# Side-chain requirements for a minibinder against subunit D of a putative 1,2-phenylacetyl-CoA epoxidase

This site asks a binder to cover exposed hydrophobic side chains while accommodating the charged and polar groups among them, which are costly to remove from water without a partner. It spans strands, loops and part of a helix on the target, subunit D of a putative 1,2-phenylacetyl-CoA epoxidase.

Target sequence: MVTATALETELLELAGSVPDPELPVLTLQELGVVRAVRLHGPGTVEVELTPTYTGCPAIEAMSVDIERVLRAHGMHEVTVRTVLSPAWTTDDISAEGRRKLREFGIAPPRVRAASGPVPLTLGPTRPADTPTADAPTGDATIEPVRCPHCGSADTELLSRFSSTACKALRRCLACREPFDHFKEL

Starting minibinder, 67 residues: QSIEELIEEARRKSRELLEKGEYKEARRYLREGYERIAREGSGENFIRFAIIALKEGYYAEALRRAQ

Co-folded model of the target and the binder:
Amino acid sequence: MVTATALETELLELAGSVPDPELPVLTLQELGVVRAVRLHGPGTVEVELTPTYTGCPAIEAMSVDIERVLRAHGMHEVTVRTVLSPAWTTDDISAEGRRKLREFGIAPPRVRAASGPVPLTLGPTRPADTPTADAPTGDATIEPVRCPHCGSADTELLSRFSSTACKALRRCLACREPFDHFKEL
Amino acid sequence: QSIEELIEEARRKSRELLEKGEYKEARRYLREGYERIAREGSGENFIRFAIIALKEGYYAEALRRAQ
């Protein structure tokens, strides 16, 4: 059994407090991209980051910011390493991160589409909810993206990409506000 | 007035309000800007303005919370 040292825990919290350079309302901890902090000797620390997508331009800026925070805390050699496995998914965003996204007017990524309620009964009875093949083009099994400002499900896609590749631009048809949706991955 | 000029004017006004700590007013000004563009311009210009305006708002709110 391997346990983190108290210093490693403190350094992880410091690295996780760095804002995401592409979406600075979230910290890296809330985004779920800091995978590990390891001490390799006095003043020598390694941080493992995962990118939110291949080729993410923010990873370099995150590394610079993490280095600065950890050096200010007394680390003399800071290495930030990119790790690709396991792959980051939008499920890695913390509950606090999801709350902040909504608070800042960004629709958070939808949870994996529920296939329906878990049946409370068993036996030969088939559940009545059957996905229809006649659904309009698009994904009829995913809950609608709701407006983070008014809660309306009546929203439309304006652009598959917004200021970053991980977000899409939508507009609420009820309150007319445009908003970003943090796309599922 | 070109769309680029409208965008720059909205950015400047929004920054002035944010420097005074008037975050709700800054967001309201940006919203009014893109509604104006939607009434007068193409859907492409609305998208361009909205992407920039939302990004500016995220940075402004992050700064407010750091205080």

All structures here are models, and every effect on binding is computed rather than measured. Each mutant is made from the incumbent, the best binder so far, and compared with it.

## The flanks at target E177 and F104

Assuming the binder acquires Y to F at position 34, the complex is predicted to be about as stable as before. This helix 2 ring still rests on target P178 but loses its hydrogen bond to target E177, suggesting that the hydroxyl adds little here. The starting design remains the incumbent.

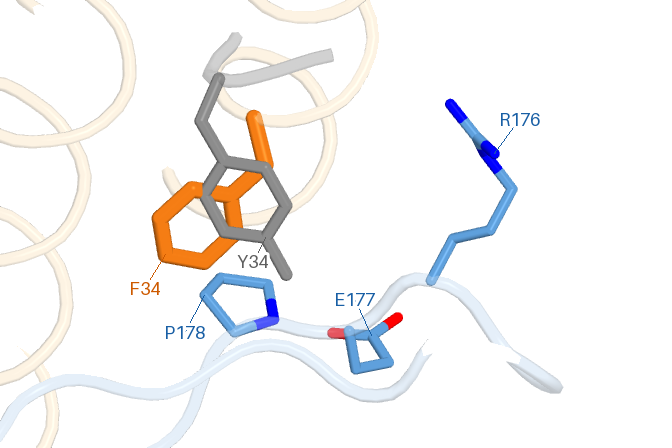
Y to F at position 34 beside target E177 and P178, with the old side chain gray, the new one orange and target residues blue. Throughout, dashed lines are the polar contacts of just the one model drawn; a bond that most other predictions lack is treated as absent in the text.

Once R to K at position 65 is made, the binder is expected to grip about as tightly as the incumbent does. On helix 3, arginine forms a salt bridge with target E103 and lies against target F104, whereas lysine only grazes target V25 and F104. The bridge appears dispensable, but with no gain the mutation is dropped.

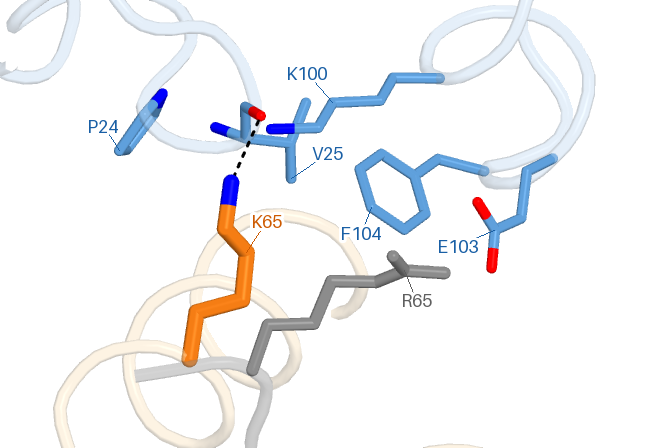
R to K at position 65, with target V25, E103 and F104.

Checked in silico, Y to G at position 58 with A to V at position 62 looks like a wash. On helix 3, position 58 gives up target L23, I106 and a hydrogen bond to D180, while position 62 leaves target P24 and V25. New contacts from binder R27 and L63 to target E177 may compensate. Neither mutation is kept.

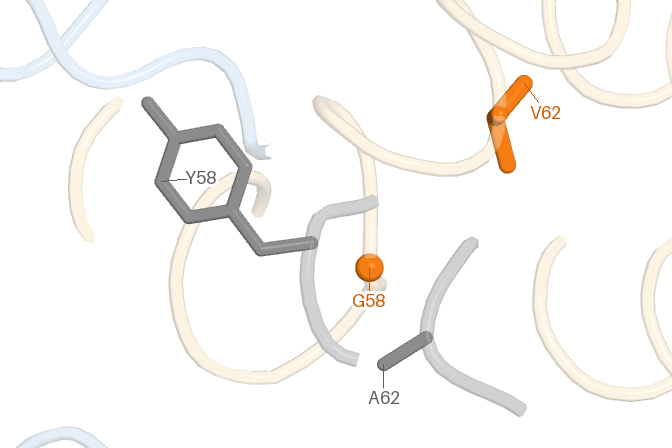
Y to G at position 58 and A to V at position 62, with the old binder laid onto the new pose.

## The strand face and its borders

The computed result for L to Q at position 54 is weaker binding. Leucine on helix 3 sits against F179 in a target strand, and the mutant cannot be placed reliably. A polar amide is probably a poor substitute against this aromatic surface, and leucine stays.

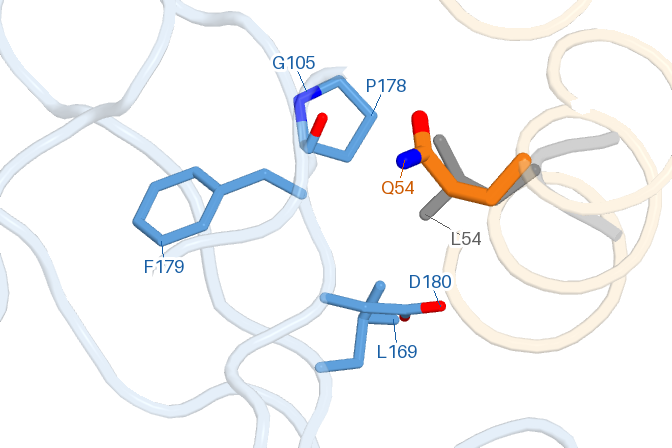
L to Q at position 54, with target L169, P178 and F179.

If Y to F at position 34 is combined with G to D at position 43, predicted binding goes up. Binder F34 again keeps target P178 and loses the hydrogen bond. On helix 3, D43 brushes target R171, where glycine has no steady partner. Since F34 alone is neutral, aspartate is the likely contributor, perhaps through charge attraction or a steadier helix. This double mutant becomes the incumbent.

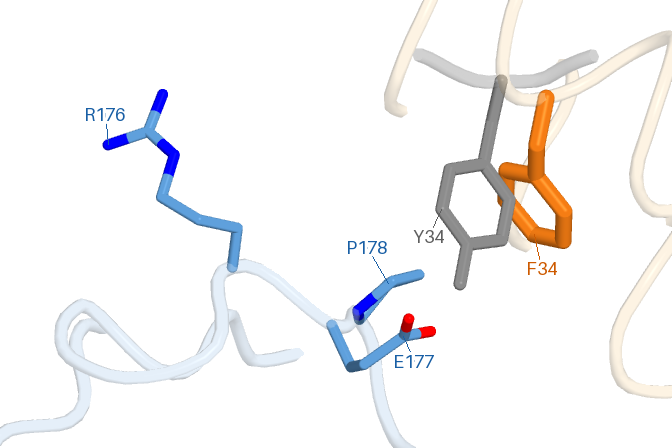
Y to F at position 34, with target R176, E177 and P178.

Should the binder acquire R to H at position 31 and E to F at position 61, the modelled complex is less stable. Position 31, on helix 2, trades its salt bridge with target E177 for a hydrogen bond and packing, while position 61, on helix 3, adds target V25 to its contact with target F104. Binder R65 also leaves target E103 and approaches the like charge of target K100. These electrostatic costs may outweigh the added packing and a new bridge from binder R27 to target E177. Both mutations are discarded.

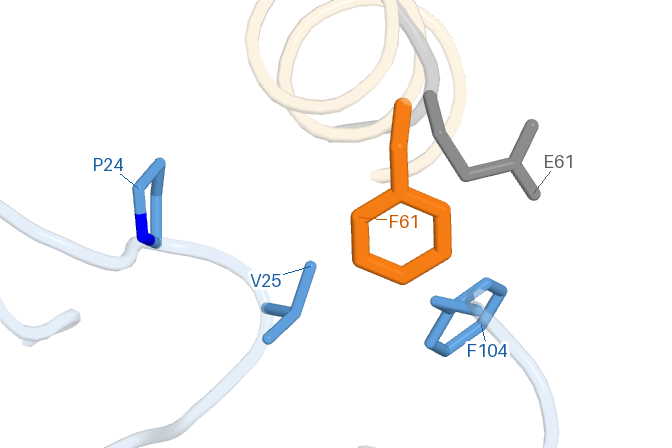
E to F at position 61, with target P24, V25 and F104.

Once I to L at position 51 and Y to R at position 58 are made, the predicted grip is looser than the incumbent's. Position 51, on helix 3, retains target S162 but loses S163, and arginine replaces none of the tyrosine's contacts with target L23, I106 and D180. The binder's pose shifts, and neither mutation can be blamed alone. The incumbent stands.

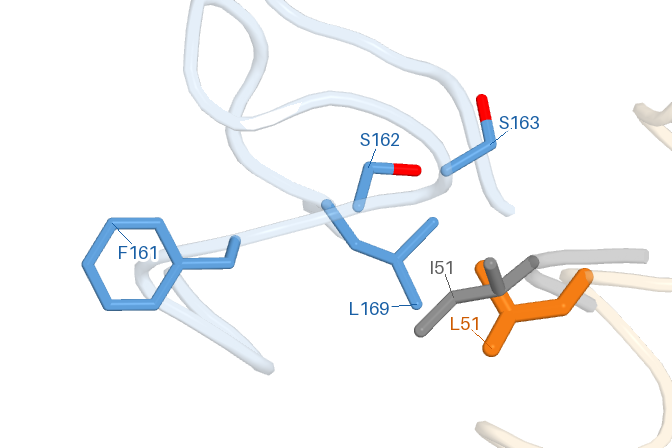
I to L at position 51, with target S162, S163 and L169.

Examined in silico, L to Y at position 54 with Y to L at position 59 looks like a large downgrade. The original residues touch target F179 and P24, respectively, and the mutant has no dependable bound arrangement. Tyrosine may be too bulky at position 54, though the pair does not isolate that effect. Neither change is retained.

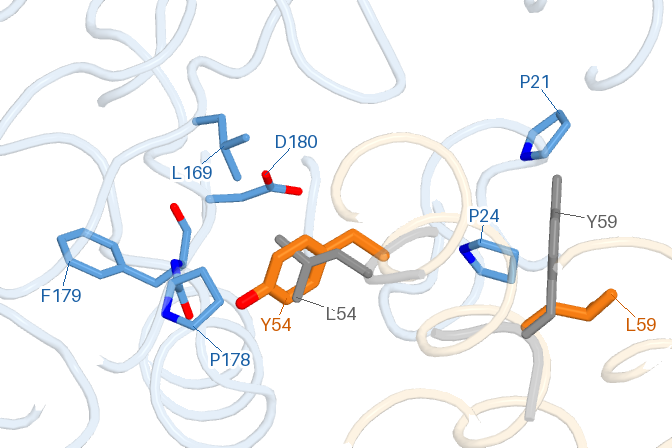
L to Y at position 54 and Y to L at position 59, with target P24, P178 and F179.

For E to K at position 61 with A to S at position 62, the computation gives weaker binding. Lysine still lies against target F104, but serine loses the alanine's contact with target P24 and only skims V25. Binder K55 and Y59 also part from target S163 and P24. Looser packing along these loops may be responsible, and the pair is dropped.

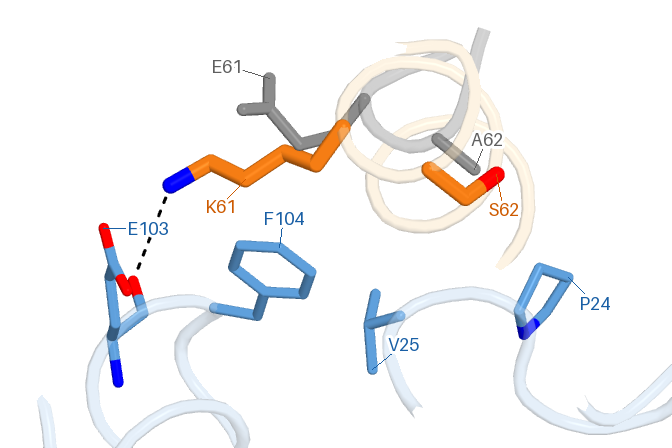
E to K at position 61 and A to S at position 62, with target P24, V25 and F104.

If A to F is made at position 50, predicted binding goes down sharply. The alanine methyl group nestles against target L169 and P178, while the mutant yields no trustworthy placement. A phenyl ring probably cannot fit where helix 3 approaches the strands so closely, and alanine stays.

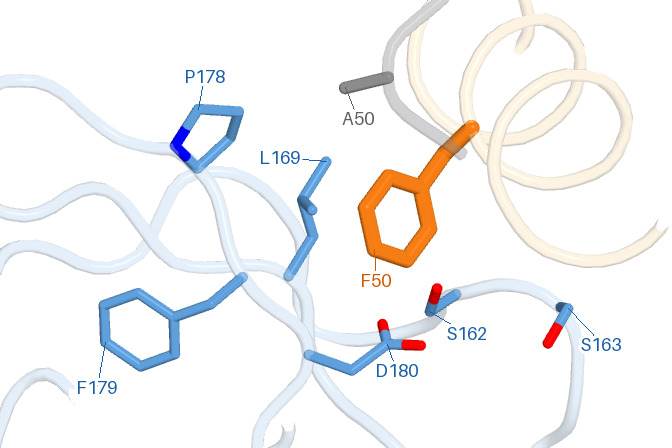
A to F at position 50, with target L169, P178 and F179.

## The edges at target E177, E103 and P24

Assuming the binder acquires E to R at position 35, the complex is predicted to be more stable. Glutamate at this helix 2 position has no lasting target contact, whereas arginine forms a salt bridge with target E177. Reversing the charge plausibly replaces repulsion with attraction. This mutant becomes the incumbent, carrying F34, R35 and D43.

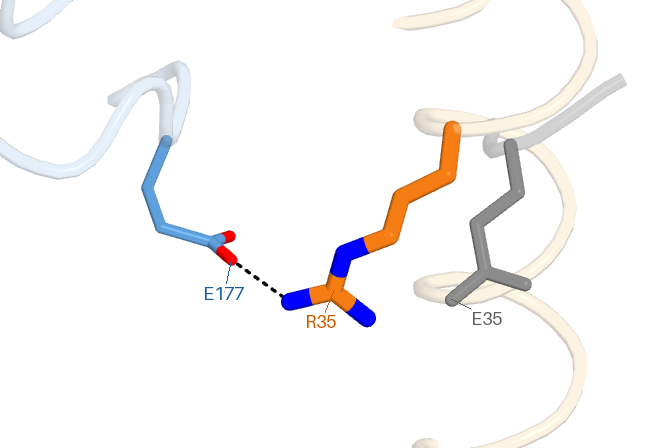
E to R at position 35, with target E177.

Once R to V at position 65 is made, the expected grip is about as tight as the incumbent's. Valine keeps the contact with target F104 but cannot pair with target E103, again suggesting that this salt bridge contributes little. Arginine is retained.

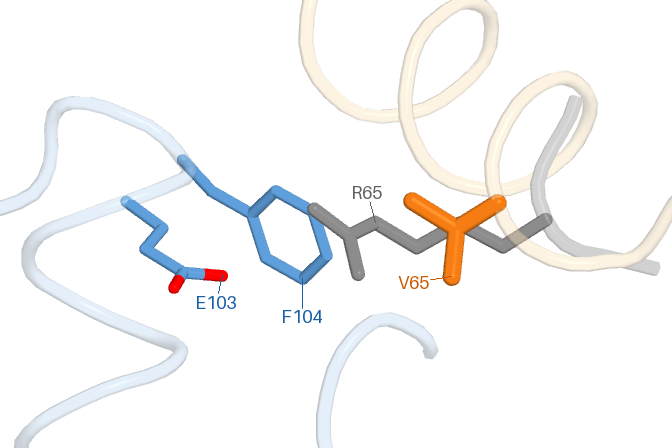
R to V at position 65, with target E103 and F104.

Checked in silico, A to R at position 62 looks like a downgrade. Alanine rests on target P24, while arginine only brushes target P21, E22 and P24. Target F104 gains contact with binder Y58 but loses binder R65. The long side chain may fit poorly against this loop, and alanine is kept.

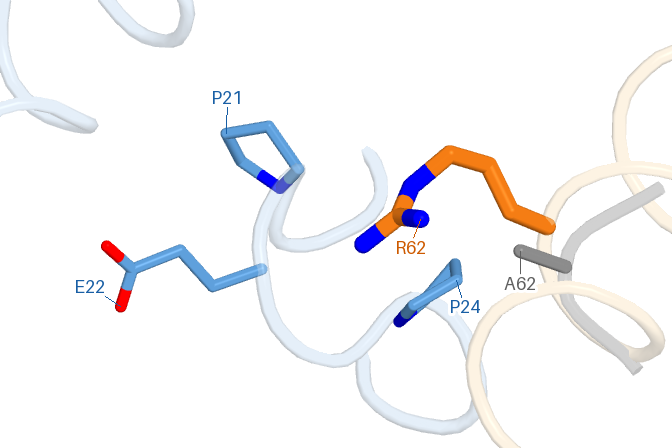
A to R at position 62, with target P21, E22 and P24 and the old binder laid onto the new pose.

## Along the target strand from E177 to D180

The computed result for R to K at position 31 with L to I at position 54 is much weaker binding. Lysine preserves the salt bridge to target E177, and isoleucine touches target P178 as well as F179, although binder R65 loses its bridge to target E103. These contacts do not explain so large a drop. The incumbent is unchanged.

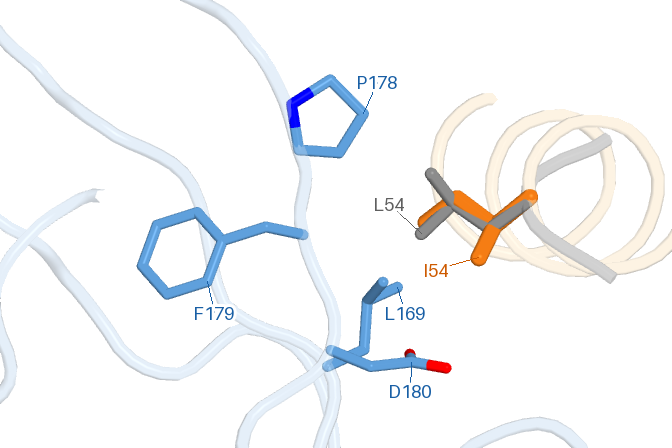
L to I at position 54, with target L169, P178 and F179.

If F to Y at position 34 is combined with I to V at position 51, predicted binding goes up. The restored hydroxyl forms a hydrogen bond with target E177, and the smaller valine keeps both target S162 and S163. Binder R31 loses its salt bridge to target E177. Tyrosine and phenylalanine tie in the starting design, which hints at a better fit for valine, but R35 is now present and the credit cannot be assigned. Both mutations enter the incumbent.

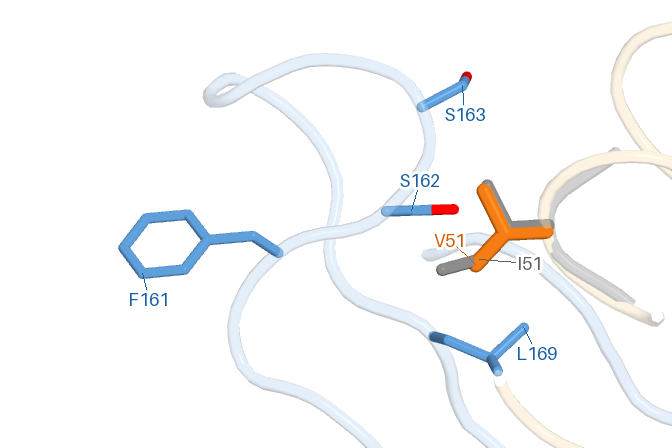
I to V at position 51, with target S162, S163 and L169.

Should the binder acquire G to F at position 41 and Y to G at position 58, the modelled complex is far less stable. Binder G41 lies in a loop without a steady target partner, while Y58 covers target F104 and I106 and hydrogen-bonds to target D180. The mutant's placement is uncertain. Losing the ring, straining the loop or both could be responsible, although glycine at position 58 is tolerated in the earlier pairing with V62. Neither mutation is kept.

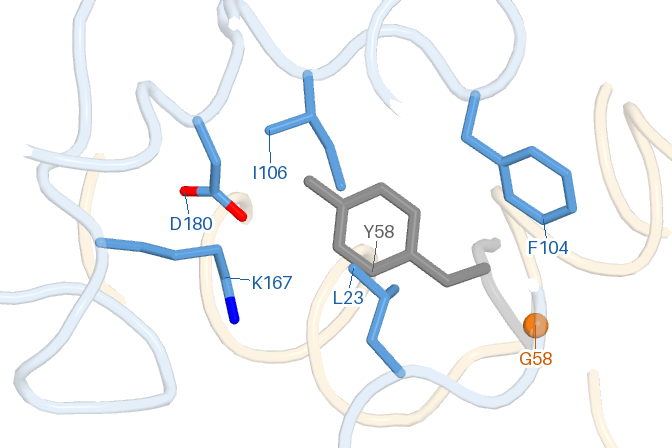
Y to G at position 58, with target F104, I106 and D180 and the mutant laid onto the earlier design's pose.

Once R to K at position 31 is made alone, the binder is expected to grip about as tightly as the incumbent does. Arginine now only grazes target E177, and lysine has no persistent contact, so there is probably little to lose. This casts suspicion on isoleucine at position 54 in the earlier pair, though the background differs. Arginine stays.

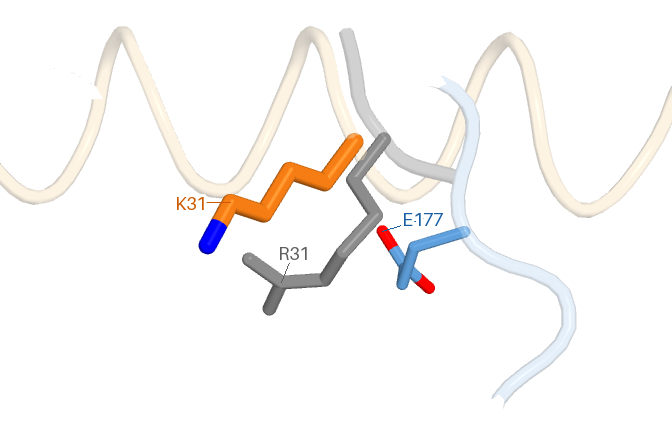
R to K at position 31, with target E177.

## The whole interface

The best design carries E to R at position 35, G to D at position 43 and I to V at position 51, with tyrosine restored at position 34. It ranks far above the starting binder, and its interface is modelled with confidence.

Final sequence: QSIEELIEEARRKSRELLEKGEYKEARRYLREGYRRIAREGSDENFIRFAVIALKEGYYAEALRRAQ

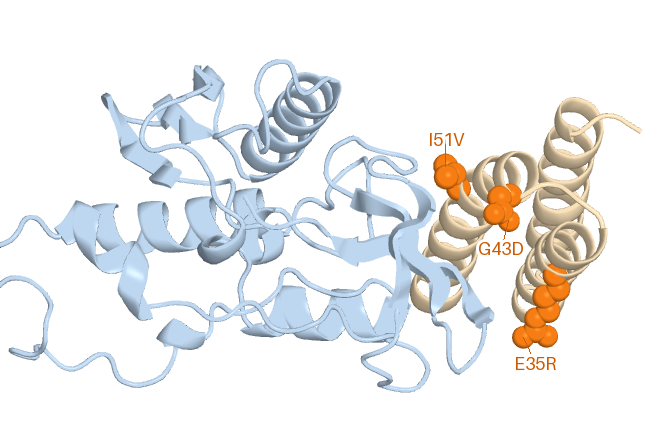
The final complex, with the target pale blue, the binder pale orange and side chains that differ from the start as orange spheres.

The predictions favor a closely fitted hydrophobic face on helix 3, with a small alanine at position 50 against target L169 and P178, leucine at 54 against target F179, and a compact valine at 51 beside target S162 and S163. Binder F46 and I47, never varied, extend this face over target L158. Tyrosine at 58 offers both packing and a hydrogen bond to target D180, though its contribution is never isolated.

Around that face, the models favor arginine at position 35 and an aromatic ring at 34 near target E177, probably aspartate at 43 near target R171, and alanine at 62. Position 65 tolerates lysine or valine, and position 31 accepts lysine in the final background. They argue against bulk at 50, glutamine at 54 and arginine at 62, and, on the less direct evidence of double mutants, against tyrosine or isoleucine at 54 and replacing the glutamate at 61.